# Side-chain replacements in an antibody Fv against a bacteriocin immunity protein

The target is a bacteriocin immunity protein from Streptococcus.

Target sequence: MSGLNWFSGGNERQQQASLLIKDLVADLKQSGGKEPLQKVLLSFDEELKRGESSIPFILSRMTVAVSTVLKEHQITLSAKESDQLDDLYALLQIRYGY

Starting Fv, numbered sequentially along each chain: VH: QVQLQESGAELVRPGASVKLSCKASGYTFTSYEMNWVKQRPGQGLEWIGNILIVVDVSNYNQKFKDKATLTVDKSSNTAYIQLSSPTSEDSAVYYCTRDYKNSLYWGQGTTLTVSA VL: DIQLTQSPALMSASPGEKVTMTCSASSSVNLMYWYQQKPRSSPKPWIYLTPNLSSGVPARFSGSGSGTSYSLTISSMEAEDAATYYCQQLTSSPLTFGGGTKLELK

Structure prediction before any mutation:
């Protein structure tokens, strides 16, 4: 998470989340056998881009879906992939104002 | 316009398996999760589980893991809940729901009655 | 599992009275929702991500709270507000609902 300088409105957070998802999906494609996780991440990225729901609502469902897919398909993430996922969750949990 | 059309009321005998349906329209079916919720008179609302349609993976409330099976037919945009070995405790209204604008969009509900 | 306890289970109020009902969580939650349900109808979204009002909800309704303690308030009771209100959390799976507060017109 170090080096992030984009604590602004929701559009910027969504755009950075989409970049993290793109990079994570690219790494998942290289290791094979992780296609269900790729589909889940891309589905939630589409939802983020549509802007119909708030980020906390999307994040809550995303974390459950990812955990389920990892379990059901016996997917083990590399250290890098785990760090990328943690970075994505941390980004989406950032609050603005108050 | 989003619509969730649930199947009609069912009257079944104990032990006779039953399958309730929820036909979705007005949106891309595979882009959203489908949830099922049970409501018994005076008992409030219980989340049964959901299905992440894009990968056909179901998550169940532990209470319902041996009772309910959630499936989908992507070609007909229809979600199903199958209840095994129904008893009088399974008599309830069953709702399908999907996420919509920071909450759940609810079908009209299907009343299931399990006769004595 | 996060258990939600709503209080009171049953209450009544005359038109014009202030109404407050509570939802307590067994552990901290940050995604608290409220639904209104009338007889023979499906639940309707009422408050999302407390304190935000769902579309079409009268301004006399408000939601507040954080952590383990949440409330729904009606500043001035109207006859149409008689219903059962449920809280729901989406912080942790399984999704759980409170047992409901039935609000009757006195």
């Amino acid at each position: 998470m170090s080096g992030l300088n984009w604590f602004s409105g929701g559009n910027e957070r969504q755009q950075q989340a989409s970049l993290l998802i793109k990079d994570l999906v690219a790494d998942l494609k290289q290791s094979g056998g992780k296609e269900p996780l790729q589909k889940v991440l891309l589905s939630f990225d589409e939802e983020l881009k549509r802007g119909e729901s708030s980020i906390p609502f999307i994040l809550s469902r995303m974390t459950v879906a990812v955990s389920t897919v990892l379990k059901e398909h016996q997917i083990t993430l590399s250290a890098k992939e785990s760090d990328q996922l943690d970075d994505l969750y941390a980004l989406l949990q950032i609050r603005y104002g108050y | 316009q989003v619509q969730l059309q649930e199947s009609g009321a069912e009257l079944v005998r104990p032990g006779a398996s039953v399958k309730l349906s929820c036909k979705a329209s007005g949106y891309t079916f595979t882009s959203y999760e489908m949830n099922w919720v049970k409501q018994r008179p005076g008992q409030g609302l219980e989340w049964i589980g959901n299905i992440l349609i894009v990968v056909d993976v179901s998550n169940y409330n532990q209470k319902f893991k041996d009772k309910a099976t959630l499936t989908v037919d992507k070609s007909s945009n229809t979600a199903y809940i199958q209840l095994s070995s129904p008893t009088s405790e399974d008599s309830a209204v069953y709702y399908c729901t999907r996420d919509y604008k920071n909450s759940l969009y609810w079908g009209q509900g299907t009343t299931l009655t399990v006769s004595a | 599992d996060i258990q939600l306890t709503q209080s009171p289970a049953l209450m009544s109020a005359s038109p014009g009275e202030k109404v407050t009902m509570t939802c307590s969580a067994s552990s901290s939650v940050n995604l608290m929702y409220w639904y209104q349900q009338k007889p023979r109808s499906s639940p309707k979204p009422w408050i999302y991500l407390t304190p935000n009002l769902s579309s079409g909800v009268p301004a006399r309704f408000s939601g507040s709270g954080s952590g383990t303690s949440y409330s729904l308030t009606i500043s001035s009771m109207e006859a149409e507000d008689a219903a059962t209100y449920y809280c729901q959390q989406l912080t942790s799976s399984p999704l759980t609902f409170g047992g409901g507060t039935k609000l009757e017109l006195k």

Every structure here is predicted, and every verdict on binding comes from scoring a modelled interface, not from measurement.

## 1. VH Tyr32Phe/Ser58Ala

VH Tyr32, in CDR-H1, lies against target Arg50 and hydrogen-bonds to Arg50 and Glu52. VH Ser58, in CDR-H2, only grazes target Thr68.

The modelled interface improves greatly, and both replacements are carried forward. Phe32 gives up the hydrogen bonds and rests on target Glu47 and Arg50, while Ala58 stays peripheral. VH Leu52 gains contact with target Thr68, and VH Asn102 with target Phe57. The ring may settle better without its hydroxyl, but either replacement could be responsible.

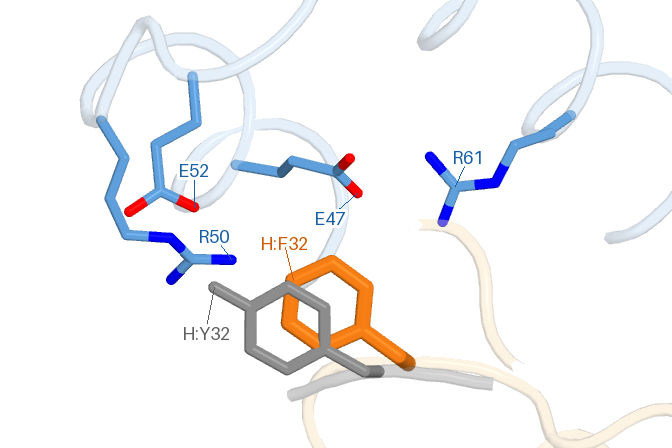
VH Tyr32Phe, with the old side chain gray, the new one orange, and target Glu47, Arg50, Glu52 and Arg61 blue. These views use one predicted model apiece and draw its polar contacts as dashes; the text goes by what most predictions agree on, which may be fewer bonds.

## 2. VL Ser93Lys

VL Ser93, in CDR-L3, sits against target Val64.

The mutant ranks far lower than the best design so far and is dropped. Lysine still reaches Val64, but VH Asn102 loses target Phe57 and VL Leu90 loses target Arg61. A long, charged side chain may fit poorly beside valine and shift the Fv away from its other contacts.

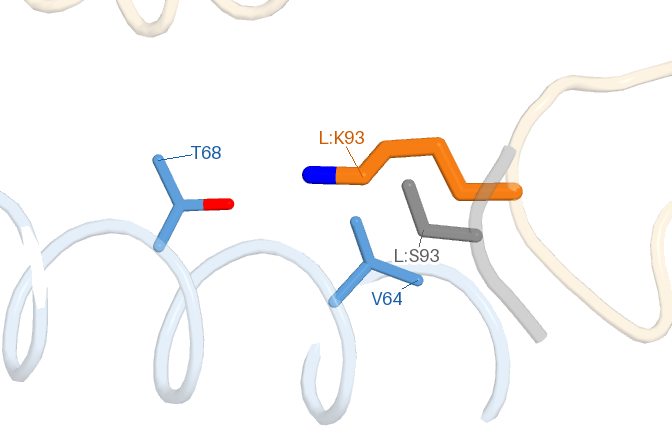
VL Ser93Lys beside target Val64 and Thr68.

## 3. VH Val55Ala/Ser103Leu

VH Val55, in CDR-H2, covers Pro36, Lys39 and Val40 on a target helix. VH Ser103, in CDR-H3, just brushes target Phe57.

This pair underperforms badly in silico and is discarded. The prediction gives no reliable placement, so new contacts cannot be read. Alanine may be too short to cover the helix patch, leucine may crowd CDR-H3, or both.

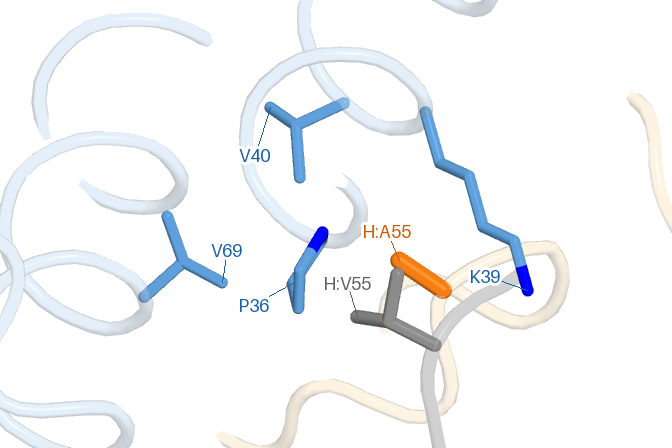
VH Val55Ala with target Pro36, Lys39, Val40 and Val69.

## 4. VH Val54Gly/Asn102Thr

VH Val54, in CDR-H2, contacts target Val40. VH Asn102, in CDR-H3, touches target Ser53 and Phe57, makes a backbone hydrogen bond to Ser53, and hydrogen-bonds to both the backbone and side chain of Ser54.

By the score, the mutant is far inferior, and neither replacement stays. Its position on the target is uncertain. Glycine removes a nonpolar side chain and may loosen the loop, while the shorter, branched threonine may fail to reproduce asparagine's hydrogen bonds.

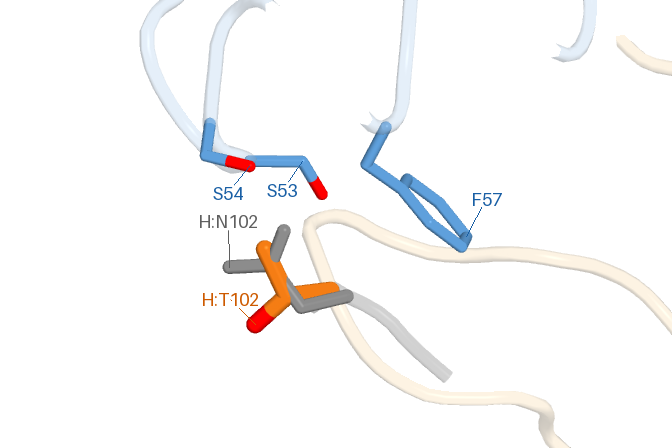
VH Asn102Thr, laid onto the earlier design's pose, with target Ser53, Ser54 and Phe57.

## 5. VH Thr30Asn/Asp99Glu

VH Thr30, in CDR-H1, scarcely reaches target Ser43. VH Asp99, in CDR-H3, lies against target Phe57 and Arg61 and forms a salt bridge with the arginine.

The ranking is essentially unchanged, so the best design so far stands. Asn30 remains marginal and Glu99 keeps the packing and salt bridge, although VH Asn102 loses target Phe57. Position 99 apparently accommodates either acid.

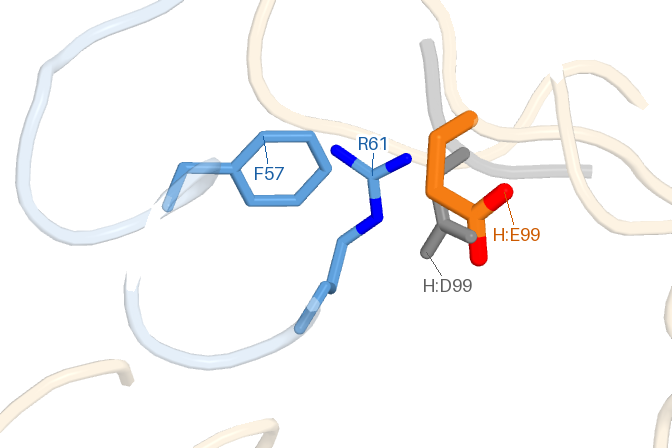
VH Asp99Glu next to target Phe57 and Arg61.

## 6. VH Ser103Asn

VH Ser103, with its glancing contact to target Phe57, becomes a somewhat larger polar residue.

The mutant performs about equally in silico and is not adopted. Asn103 hardly engages Phe57 either, and VH Asn102 slips off that ring. A modest polar side chain seems to fit here without adding anything useful.

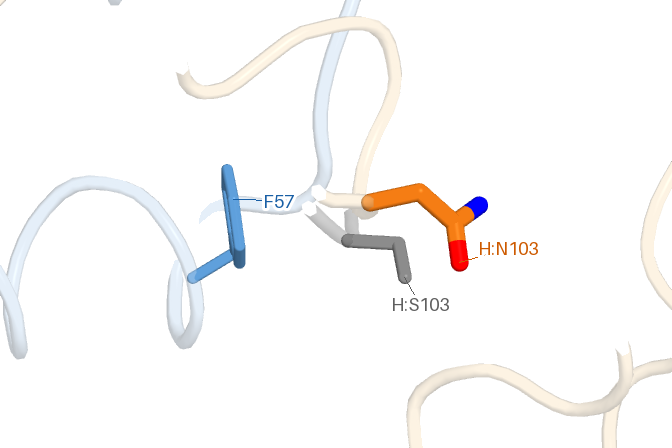
VH Ser103Asn near target Phe57.

## 7. VH Val57Arg/Asn102Glu

VH Val57, in CDR-H2, rests on target Glu72. VH Asn102 holds the target's Ser53–Ser54 loop and touches Phe57.

The modelled interface deteriorates sharply, and the pair is rejected. Arginine could in principle pair with Glu72, but no dependable structure emerges to show this. Glutamate may be too long for the hydrogen bonds to the serine loop, though the arginine could also be at fault.

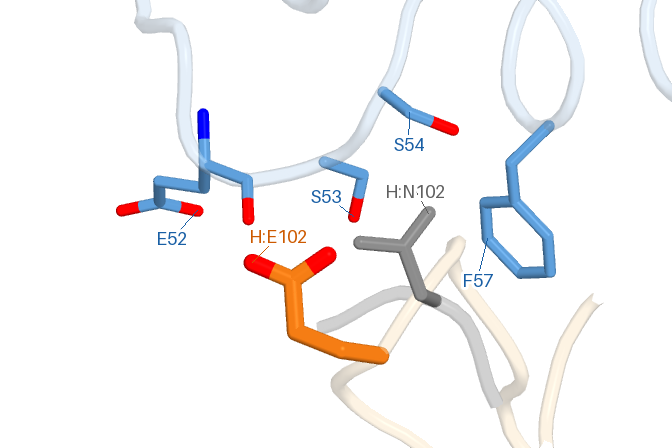
VH Asn102Glu, placed on the earlier design's pose, with target Glu52, Ser53, Ser54 and Phe57.

## 8. VH Asn102Lys/VL Leu90Tyr

VH Asn102, the partner of target Ser53, Ser54 and Phe57, changes together with VL Leu90, a CDR-L3 residue that leans on target Phe57 and Arg61.

The mutant ranks far lower and is set aside. The model cannot place it with confidence. Lysine's side chain cannot accept hydrogen bonds as asparagine's does, and tyrosine may be too bulky for leucine's space. Either could explain the drop.

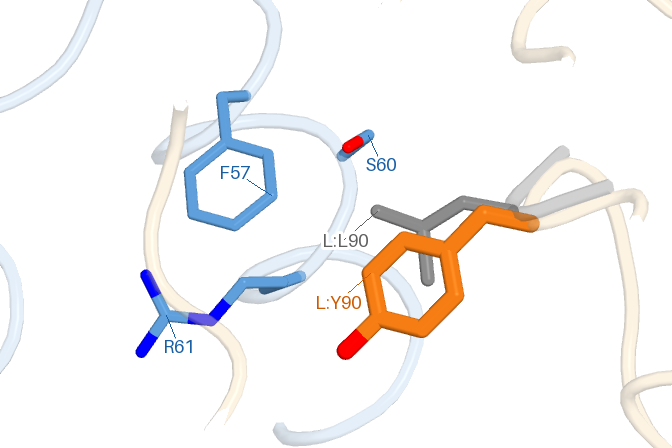
VL Leu90Tyr, overlaid on the earlier design's pose, with target Phe57, Ser60 and Arg61.

## 9. VH Phe32Gln/VL Leu90Glu

Two nonpolar side chains become polar: VH Phe32, which contacts target Glu47 and Arg50, and VL Leu90, which contacts target Phe57 and Arg61.

The result is greatly inferior by the score, so both old residues stay. No trustworthy arrangement of the complex is found. Despite the nearby target charges, one or both sites probably depend on nonpolar packing that glutamine and glutamate supply poorly.

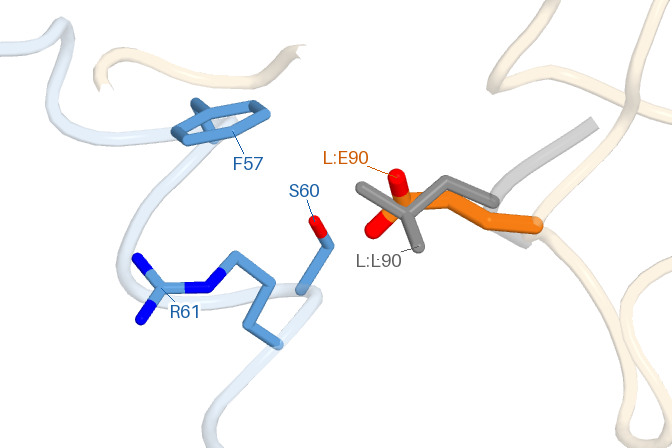
VL Leu90Glu, set onto the earlier design's pose, with target Phe57, Ser60 and Arg61.

## 10. VH Val55Ile/VL Leu31Ile

VH Val55 sits on target Pro36, Lys39 and Val40. VL Leu31, in CDR-L1, only skims target Pro56 and Ser60.

The mutant underperforms in silico and is not kept. Ile55 retains its partners and adds target Val69, while Ile31 settles against Ser60. VL Leu49 gains target Phe57, and VL Ser93 loses target Val64. These contacts do not readily explain the decline: added packing need not mean a better fit.

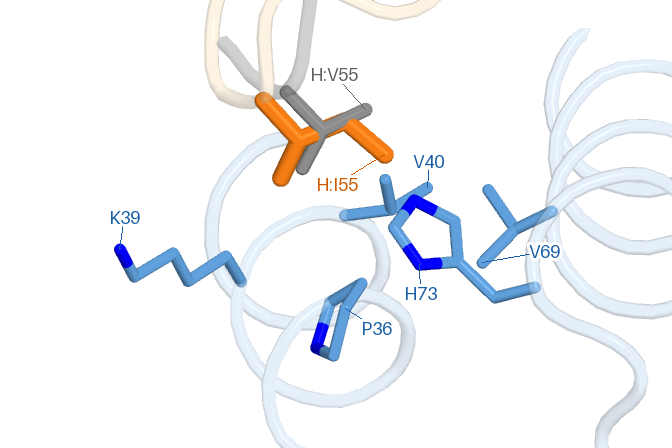
VH Val55Ile among target Pro36, Lys39, Val40, Val69 and His73.

## 11. VH Asn102Asp/VL Leu31Phe

VH Asn102, hydrogen-bonded to target Ser53 and Ser54, becomes an acid of nearly the same shape. VL Leu31, at the fringe of target Pro56 and Ser60, becomes aromatic.

This mutant is superior by the score and becomes the best design so far. Asp102 preserves the hydrogen bonds and adds packing against Ser54, while Phe31 rests on Pro56. Again VL Leu49 gains target Phe57 and VL Ser93 loses target Val64. Aromatic rings often pack well on proline, which may explain the gain, but this pair alone cannot assign the credit.

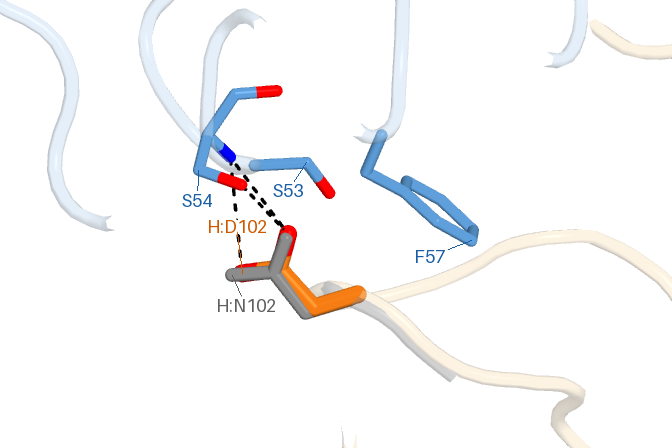
VH Asn102Asp with target Ser53, Ser54 and Phe57.

## 12. VH Asp102Arg

VH Asp102 nestles against target Ser53, Ser54 and Phe57, hydrogen-bonding to both serines.

With arginine the modelled interface deteriorates severely, so aspartate stays. No convincing docked structure remains. This time position 102 alone is responsible, probably because a long, positive side chain cannot make the close hydrogen bonds that aspartate and asparagine share.

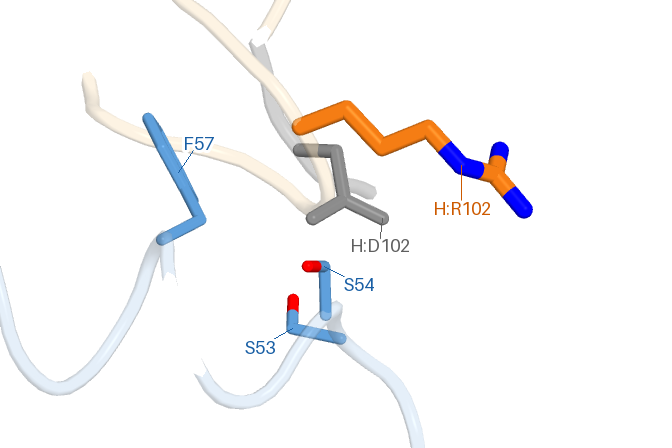
VH Asp102Arg, superimposed on the earlier design's pose, with target Ser53, Ser54 and Phe57.

## 13. VH Ser103Leu

VH Ser103, still only brushing target Phe57, now becomes leucine with no accompanying replacement.

The mutant ranks far lower and is discarded. Leucine makes no better contact with Phe57, and VL Leu90 loses target Arg61. Since asparagine is tolerated, nonpolar bulk may be what disturbs CDR-H3 or its neighbours. This replacement could account for the drop in mutant 3, leaving the effect of VH Val55Ala unknown.

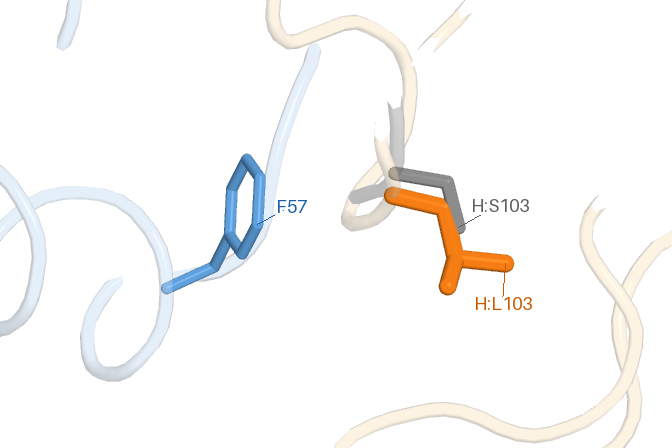
VH Ser103Leu beside target Phe57.

## 14. VH Asp102Asn

VH Asp102, on target Ser53, Ser54 and Phe57, returns to asparagine while VL Phe31 remains.

The two designs are about level by the score, and aspartate is retained. Asparagine makes the same hydrogen bonds, losing only the packing against Ser54. Shape therefore seems to matter more than negative charge here, and VL Leu31Phe is the likelier source of the gain in mutant 11.

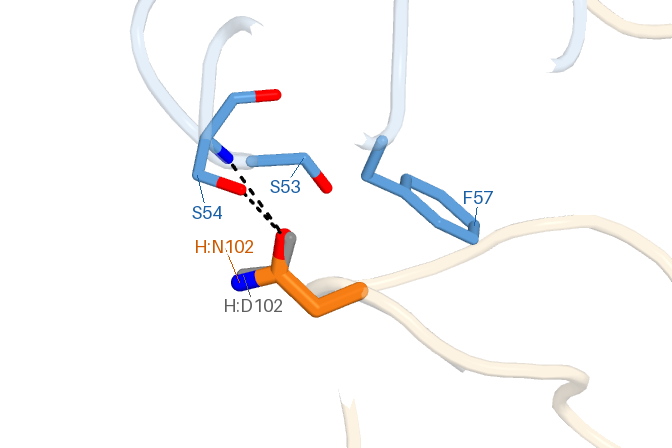
VH Asp102Asn facing target Ser53, Ser54 and Phe57.

## 15. VH Lys101Thr/Ser103Arg

In CDR-H3, VH Lys101 makes a backbone hydrogen bond to target Ser53, and VH Ser103 lies at the edge of target Phe57.

In silico the pair underperforms by a wide margin and is dropped. Thr101 merely grazes Ser53 and Phe57, and Arg103 finds no consistent partner. VH Asp102 loses its backbone bond to Ser53, VH Asp99 its salt bridge to target Arg61, and VH Phe32 its contact with target Arg50. Such scattered losses suggest that one or both replacements displace the loop.

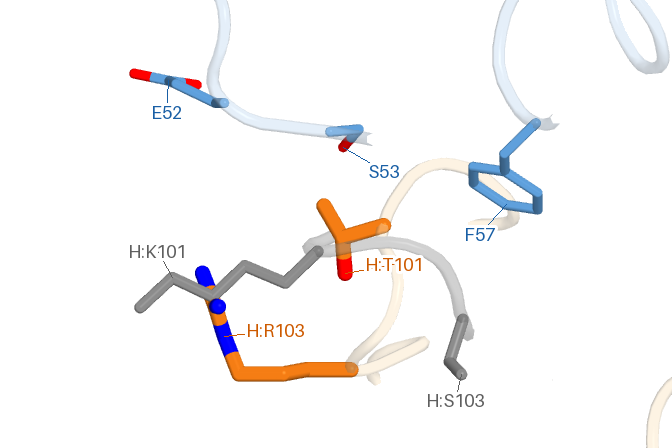
VH Lys101Thr/Ser103Arg with target Glu52, Ser53 and Phe57.

## 16. VH Asp99Pro

VH Asp99 presses against target Phe57 and Arg61 and pairs with the arginine's charge.

The mutant outperforms the best design so far in silico and takes its place. Proline keeps both packing contacts without the salt bridge, although VH Phe32 loses target Arg50 and VL Leu90 loses Arg61. The contacts alone do not explain the gain. Proline may stiffen CDR-H3 or offer Phe57 a less polar surface. It also removes a negative charge that lies near target Glu47 in the starting design, a charge that VH Asp99Glu preserves.

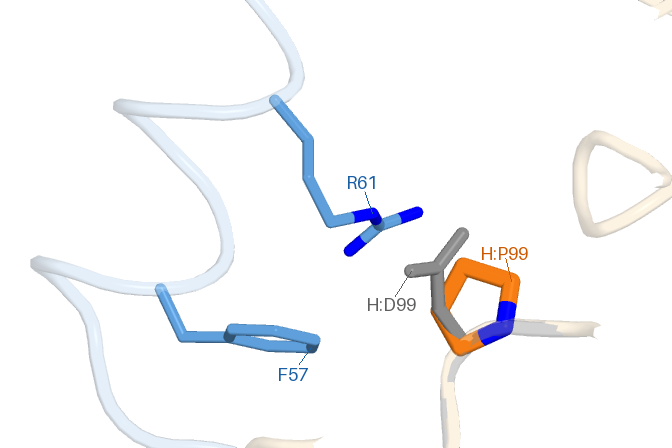
VH Asp99Pro against target Phe57 and Arg61.

## The resulting design and what the target wants

Mutant 16 is the best overall, ranking far higher than the start with a confidently predicted interface. It carries VH Tyr32Phe/Ser58Ala/Asp99Pro/Asn102Asp and VL Leu31Phe.

Final sequence: VH: QVQLQESGAELVRPGASVKLSCKASGYTFTSFEMNWVKQRPGQGLEWIGNILIVVDVANYNQKFKDKATLTVDKSSNTAYIQLSSPTSEDSAVYYCTRPYKDSLYWGQGTTLTVSA VL: DIQLTQSPALMSASPGEKVTMTCSASSSVNFMYWYQQKPRSSPKPWIYLTPNLSSGVPARFSGSGSGTSYSLTISSMEAEDAATYYCQQLTSSPLTFGGGTKLELK

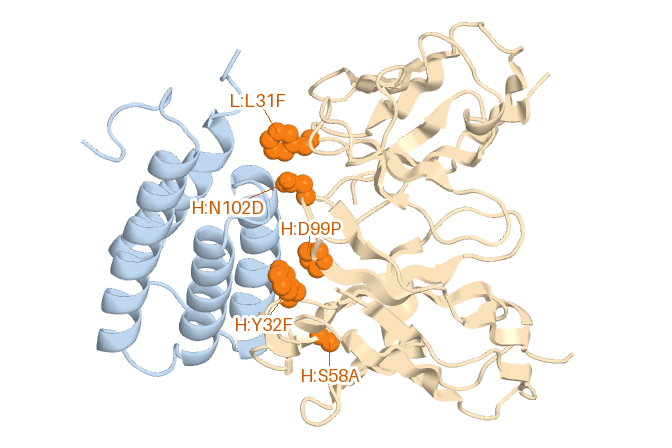
The whole final complex, with the target pale blue, the binder pale orange and side chains that differ from the start as orange spheres.

The predictions favor largely nonpolar packing around target Pro56 and Phe57, with VL Phe31 on the proline and VH Pro99, VL Tyr33 and VL Leu90 around the phenylalanine. Target Arg61 keeps a salt bridge with VH Glu33, which is never varied, and appears not to need another from VH position 99. For the target's Ser53–Ser54 loop, the models prefer aspartate or asparagine at VH 102, supported by a backbone bond from VH Lys101 and a small polar residue at VH 103.

Along the target helices, the favored design sets VH Phe32 on target Glu47, though its benefit is not separated from that of VH Ala58. Aliphatic VH Leu52, Val54, Val55 and Val57 cover target Pro36, Lys39, Val40, Ala65, Thr68 and Glu72, and VH Asn59 hydrogen-bonds to Thr68.

The predictions argue most directly against arginine at VH 102, leucine at VH 103 and lysine at VL 93. On the weaker evidence of paired replacements, they also discourage altering the CDR-H2 valines, VH Phe32, VH Lys101 or VL Leu90.